User: The target is propanediol dehydratase from Lactobacillales: MSMVAKPVIVVATDSKGQVLNQILFGIEEEQVAFKVEPTVRENTIASAYQAAISSHFGVGIAFDEKHAILHFKGFPENEPLFIVSVDDNESLMNLGINAARLVKGIPFKNLKKGGDL

The starting nanobody, numbered sequentially along its chain, is: QVQLQESGGGLVQPGGSLRLSCAASGRTSRLYLESWFRQAPGKEREFVAVASSGDKRTFYADSVQGRFTVSRDDAKNTVYLQMNSLKPEDTAVYYCAILLRVGPGTWEWYWGQGTQVTVSS

Folding the sequences together gives this model.
């Protein structure tokens, strides 16, 4: 009998720090299982997509020095759901919240300037 | 505007089957998710199944995996949820929902009114 919960959200990153912490805080507020895995792609959109493929529900997140990206494996690789600026802590937290809310089917938090342009 | 109408709910014995339908109209974007959710009395609404518009991949909640199947009739713009081996814990109002892109970086859920499924002897 397996005791390990299957992650519904995968966050792909090789770094620790404020960006990751804000994203994870958002996911934890919504109480959805997640896993942090190393990146295997250089392109950030591709990394988010690969994270989505690795996720049980198909939800993936990746980020770089400028943007954080929320993806779903059922969409084309070049069409992620959300892109936000890593310079906006509220948007990073809401990106994590929205990843969990995609799983739950509840209304998204607004993602503001920087990522949606 | 997107309009969703569920049908096919009813009373069924444990072990029985039902097929739910969700007829959609007014969809204006090529990127969307078609999902089924359910809500039992006194519980939070929960995810059941989803299919994407692109590659038509499907995903299921662990509690229904292997028993429920999503399918689509594109000509009728209708999504189906085939429910087999029904259990009393499957009793709930079942909702069809579409997540649709409504603008740049903006996504909205649209919901049907729900159809009751009752599994009882």
């Amino acid at each position: 009998m397996s005791m390990v919960a299957k992650p519904v959200i995968v966050v792909a990153t090789d770094s620790k720090g404020q960006v990751l912490n804000q994203i994870l805080f958002g996911i934890e507020e919504e109480q959805v299982a997640f896993k942090v895995e190393p990146t295997v792609r250089e392109n950030t959109i591709a990394s988010a997509y690969q994270a989505a493929i690795s996720s049980h529900f198909g939800v993936g997140i990746a980020f770089d020095e400028k943007h954080a990206i929320l993806h779903f494996k059922g969409f084309p690789e070049n069409e992620p759901l959300f892109i936000v600026s890593v310079d906006d802590n509220e948007s990073l937290m809401n990106l994590g919240i929205n990843a969990a809310r995609l799983v739950k089917g509840i209304p998204f938090k607004n993602l503001k300037k920087g990522g949606d342009l | 505007q997107v309009q969703l109408q569920e049908s096919g709910g009813g009373l069924v014995q444990p072990g029985g089957s039902l097929r739910l339908s969700c007829a959609a109209s007014g969809r204006t974007s090529r990127l969307y998710l078609e999902s089924w959710f359910r809500q039992a009395p006194g519980k939070e609404r929960e995810f059941v199944a989803v299919a994407s518009s692109g590659d038509k991949r499907t995903f299921y909640a662990d509690s229904v995996q292997g028993r429920f199947t999503v399918s689509r009739d594109d000509a009728k713009n209708t999504v189906y949820l085939q429910m087999n081996s029904l259990k009393p814990e499957d009793t709930a109002v079942y909702y069809c929902a579409i997540l649709l892109r409504v603008g740049p970086g903006t996504w909205e859920w649209y919901w049907g009114q729900g159809t009751q499924v009752t599994v009882s002897s």

Model: All structures and outcomes here are computed predictions, plausible but unverified by experiment.

User: Round 1 is G105L in the binder's CDR3. What happens?

Model: The glycine only grazes target F82 and D116. The ranking holds level, so the starting design remains the incumbent. Leucine reaches target K113, apparently to little benefit.

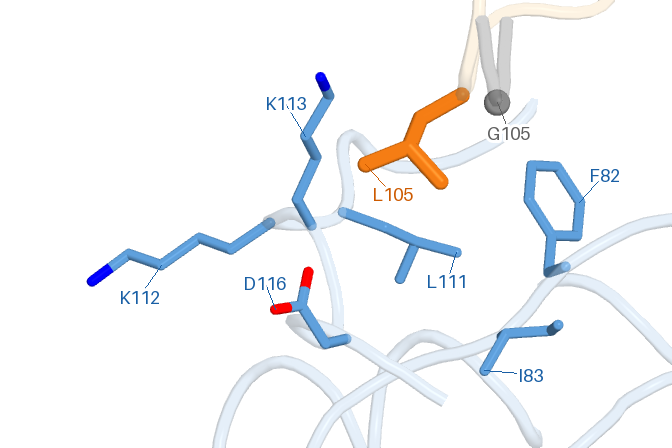
G105L near target F82, K113 and D116, with the old residue gray, the new orange and the target blue. Only one of the repeated predictions is pictured each time, with dashes for its possible hydrogen bonds; the text goes by what most predictions agree on, which may be fewer bonds.

User: What about P104I with W107V, also in CDR3?

Model: P104 skims target D116, while W107 lies against target F75, L81, F82 and F108 and hydrogen-bonds to L81's backbone. The pair ranks worse. No reliable pose emerges, so contacts cannot explain why.

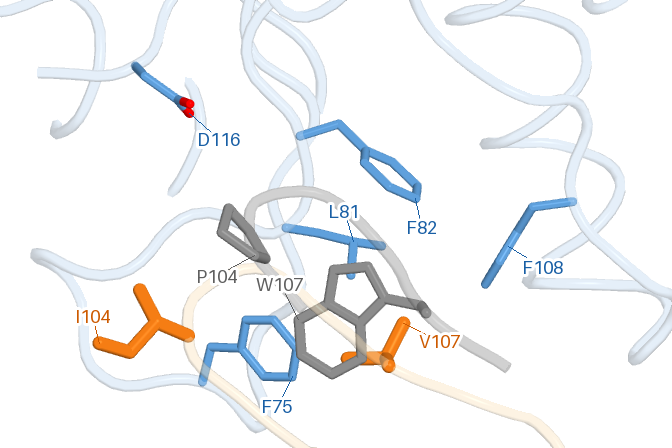
W107V and P104I with target F75, L81, F82, F108 and D116.

User: And P104I and W107V together with G105N?

Model: The same tryptophan goes, along with two marginal contacts. This also ranks worse than the incumbent. There is now a pose, however, perhaps steadied by N105's hydrogen bond to target I83's backbone. V107 meets target L81, F82 and F108, while I104 finds no lasting partner.

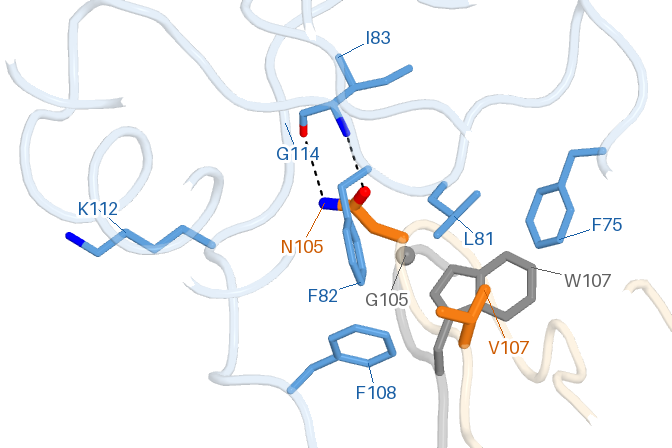
W107V and G105N with target L81, F82, I83 and F108.

User: Round 4 combines L33V, S52A and W107V.

Model: Besides the tryptophan, this replaces CDR1's L33, against target F72 and F75, and CDR2's S52, hydrogen-bonded to target G74's backbone. The modelled interface improves, making this the incumbent. In a shifted pose, V33 and A52 touch target G74, and V107 keeps the tryptophan's hydrophobic partners. Binder R57 loses its repulsion with target K73 and bonds to target Y49. Smaller side chains may let the binder settle better, though no single mutation can be credited.

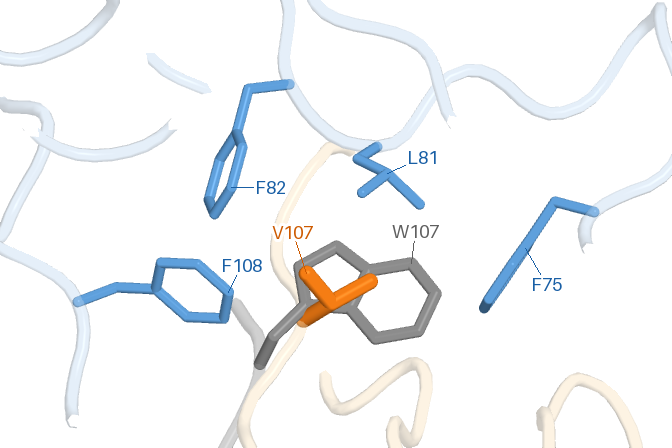
W107V among target F75, L81, F82 and F108.

User: How do Y32R and R57E fare?

Model: CDR1's Y32 brushes target F75, and CDR2's R57 hydrogen-bonds to target Y49 and the K73 and F75 backbones. The predicted effect is negative. R32 stays peripheral, and E57 forms a salt bridge with target K73, which may not repay the lost hydrogen bonds.

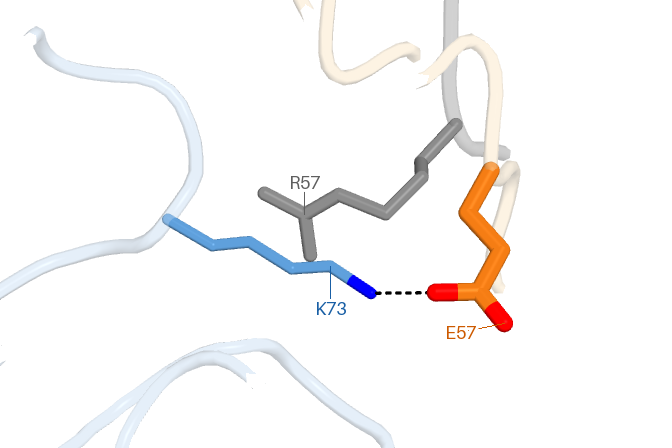
R57E beside target K73, with the old binder laid onto the new pose.

User: What does F59G do in CDR2?

Model: F59 rests on target F72 and K73. The mutant is expected to be a weaker binder. Glycine hardly reaches target H56 and K73, probably leaving the ring's space unfilled.

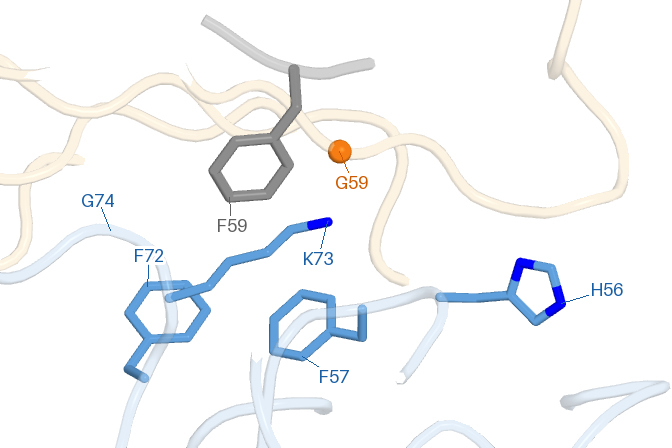
F59G with target H56, F72 and K73.

User: And Y32V alone?

Model: The tyrosine has just that glancing contact with target F75. The design ranks far worse, with no dependable pose. So light a contact cannot explain this; the ring may support the binder's own loops.

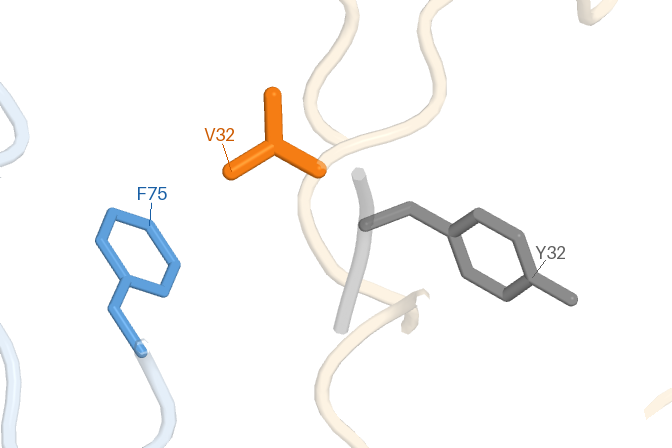
Y32V beside target F75.

User: Round 8 puts V107P and E108N into CDR3.

Model: V107 sits among target F75, L81, F82 and F108, and E108 grazes the last. The modelled interface deteriorates. Proline keeps only target L81 and F82, and N108 stays marginal. Poorer hydrophobic coverage is a plausible cause, though the mutations are not separated.

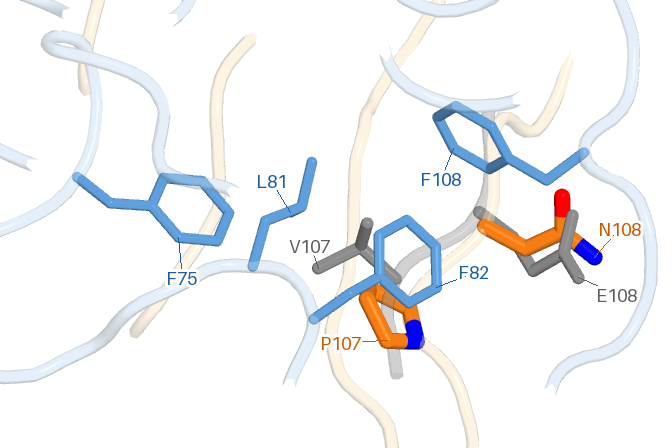
V107P and E108N with target F75, L81, F82 and F108.

User: What about Y32F?

Model: Y32, again, brushes target F75. The predicted effect is neutral, and the incumbent stays. Phenylalanine makes the same light contact, suggesting that the ring matters more than the hydroxyl.

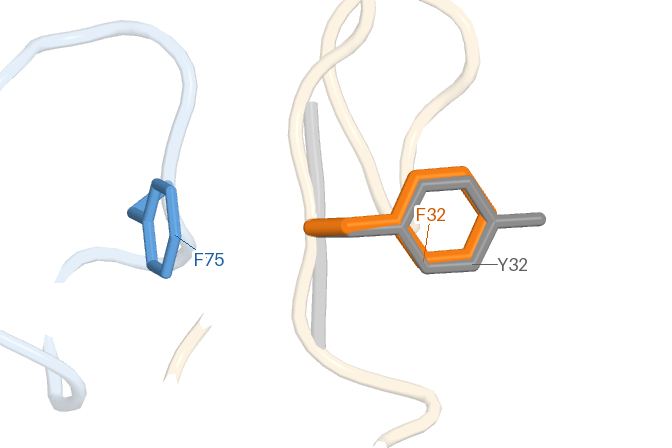
Y32F beside target F75.

User: And Y32F with F59H?

Model: This additionally replaces the ring lying on target F72 and K73. The design ranks worse. Histidine instead meets target H56 and F57, bonding to H56's backbone. Since Y32F alone is neutral, F59H is the likelier cause, perhaps because the more polar ring abandons the original packing.

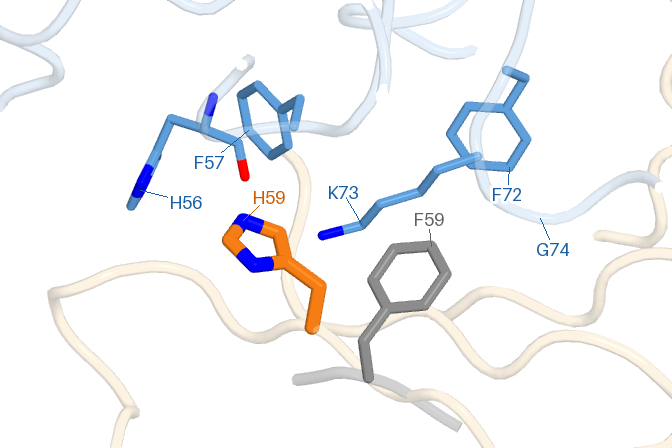
F59H with target H56, F57, F72 and K73.

User: Round 11 brings L31P, Y32A and L99Y.

Model: In CDR1, L31 touches target E79 and Y32 skims target F75. CDR3's L99 nestles among target F72, F75, L102 and F108. The predicted effect is strongly negative, and no trustworthy pose remains. A constrained backbone, a missing ring or crowding at position 99 could each contribute.

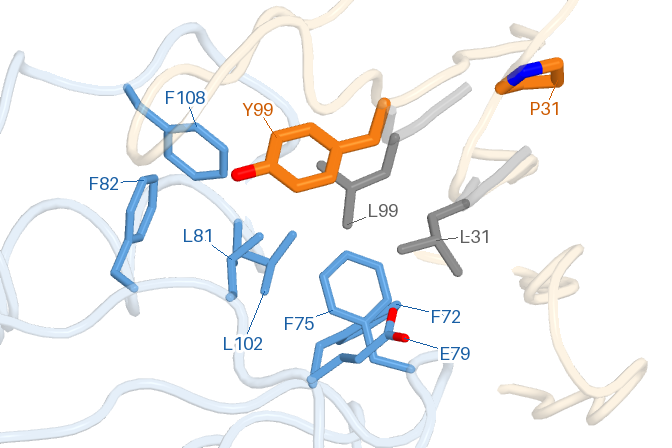
L99Y and L31P with target F72, F75, E79, L102 and F108.

User: What does G105N do by itself?

Model: The binder's glycine scarcely reaches target L81 and F82. The mutant is expected to be a stronger binder and becomes the incumbent. Asparagine lies against target F82 and hydrogen-bonds to target I83's backbone, probably fastening CDR3 to that strand.

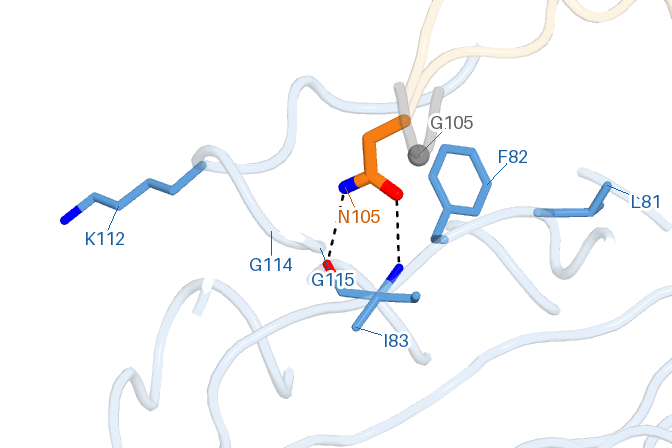
G105N with target L81, F82 and I83.

User: And V102P, in the same loop?

Model: V102 has no persistent target contact. The ranking is essentially unchanged, so valine stays. Proline finds no partner either, which may explain the tolerance.

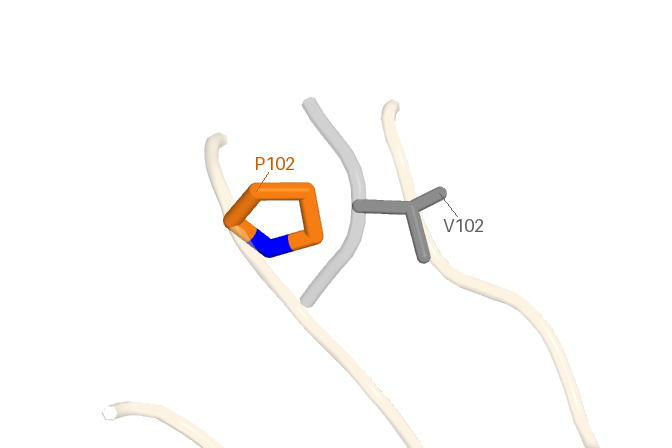
V102P, with no target residue close enough to draw.

User: Round 14 is N105L.

Model: N105 holds target F82 and the I83 backbone. With leucine, the modelled interface deteriorates. It touches target I83, but its side chain cannot hydrogen-bond. As leucine also does no better than glycine in round 1, that bond seems to be asparagine's advantage.

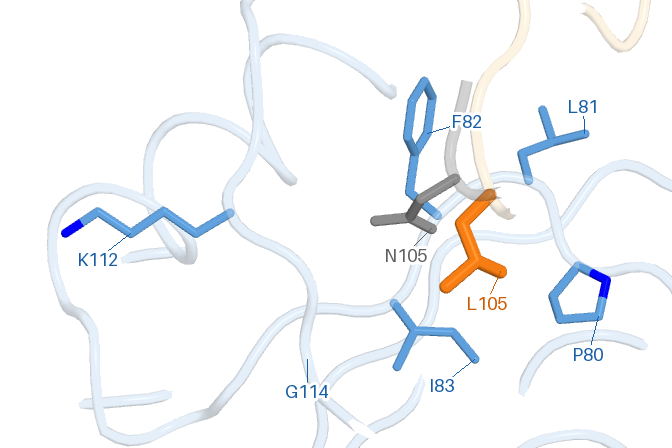
N105L with target F82 and I83.

User: What about Y32F, L99G and R101A together?

Model: Y32 grazes target F75, and L99 contacts target F72, F75, L102 and F108. CDR3's R101 leans on target L81 and bonds to the P80 and L81 backbones. This ranks far worse. The pose changes: F32 takes over leucine's partners, G99 loses steady contact and A101 touches target F75. Losing both a hydrophobic anchor and backbone bonds is probably too costly.

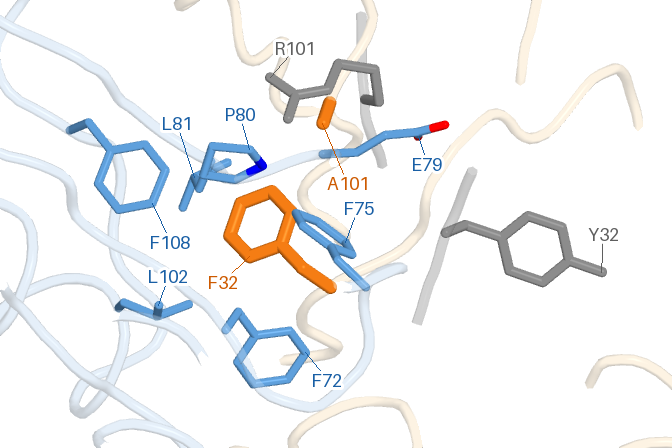
R101A and Y32F with target F72, F75, P80, L81 and F108.

User: And R101K with P104I?

Model: The binder's R101 has those bonds to target P80 and L81, while P104 now lacks a stable partner. The predicted effect is positive, and both mutations enter the incumbent. Lysine keeps the bond to target P80, lies along target F75 and L81, and forms a salt bridge with target E79. Isoleucine meets target P80 and I83. The charge pairing, the added packing or both may be responsible.

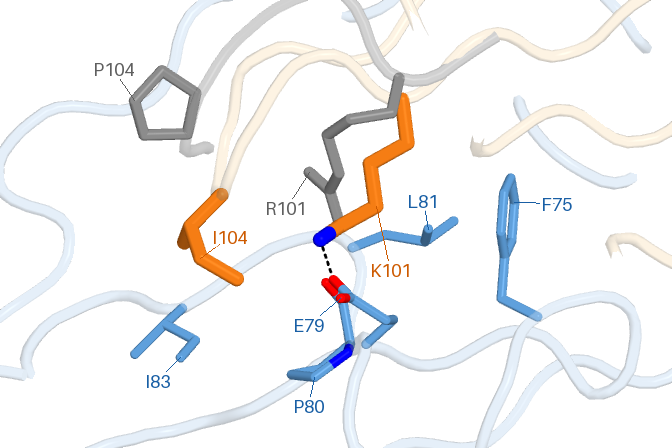
R101K and P104I with target F75, E79, P80, L81 and I83.

User: Round 17 pairs Y32F with G103N.

Model: Y32 skims target F75, and CDR3's G103 skims target L81. The design ranks about level and is not kept. F32 stays peripheral and N103 makes no lasting contact, so neither appears to add anything.

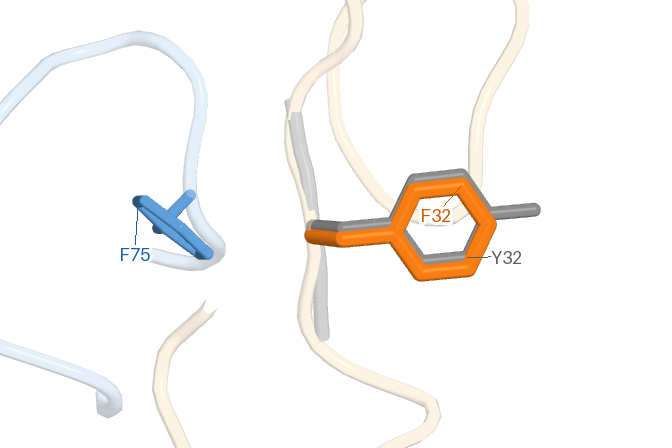
Y32F next to target F75.

User: How about Y32I with F59Y?

Model: Y32 still brushes target F75, and F59 now rests on target K73. A weaker binder is expected. Both replacements keep those contacts, which leaves the result unexplained, although round 7 casts suspicion on losing the ring at position 32.

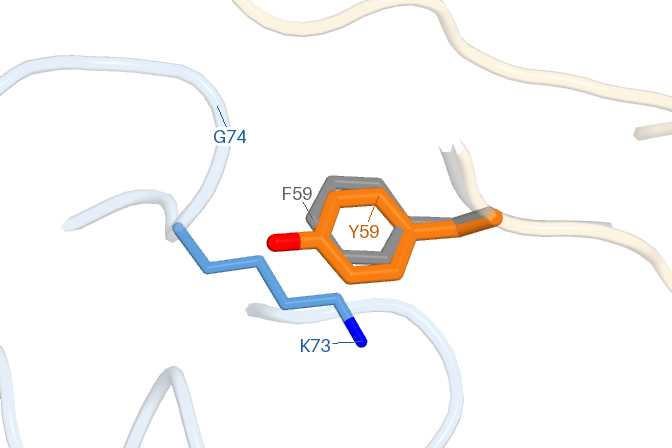
F59Y with target K73 and G74.

User: And K101N?

Model: K101 spans target F75, E79 and L81, pairing with E79's charge and bonding to P80's backbone. The modelled interface deteriorates sharply. Asparagine retains only target F75, probably because it is too short and lacks the positive charge.

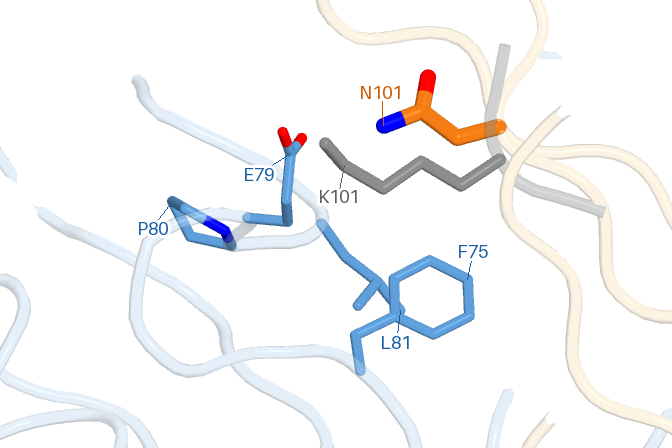
K101N with target F75, E79, P80 and L81.

User: Which design is best overall?

Model: The round 16 design, carrying L33V, S52A, R101K, P104I, G105N and W107V, ranks far better than the start and has a confidently predicted interface: QVQLQESGGGLVQPGGSLRLSCAASGRTSRLYVESWFRQAPGKEREFVAVAASGDKRTFYADSVQGRFTVSRDDAKNTVYLQMNSLKPEDTAVYYCAILLKVGINTVEWYWGQGTQVTVSS

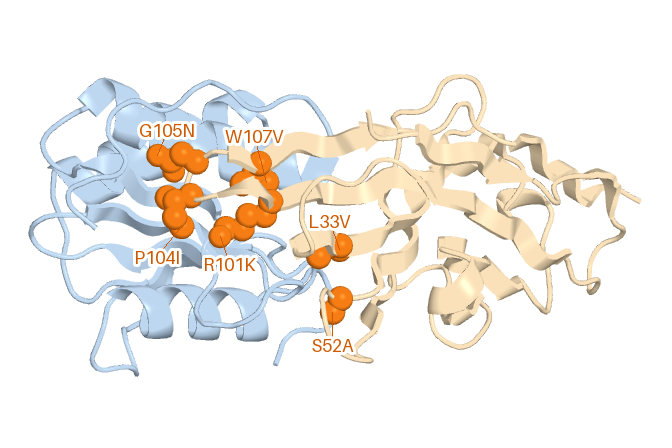
The final complex, with the target pale blue, the binder pale orange and side chains that differ from the start as orange spheres.

User: What does this target want from a binder?

Model: The predictions favor aliphatic side chains on its hydrophobic surface: binder V33 and L99 at target F72 and F75, V107 at target L81 and F82, and I104 at target P80 and I83. A small A52 fits beside target G74. Support for these comes from combined mutations.

They also favor polar groups that reach the target's backbone. Binder N105 bonds to target I83, R57 to target K73, and the long, positive K101 to target P80 while pairing with E79. Aromatic rings are preferred at binder positions 59 (phenylalanine) and 32 (tyrosine or phenylalanine), even though the latter hardly meets the target.

The predictions argue against shortening binder residue 101, removing either ring, or exchanging N105 for leucine. Less certainly, they disfavor glutamate at 57, proline at 107, and glycine or tyrosine at 99.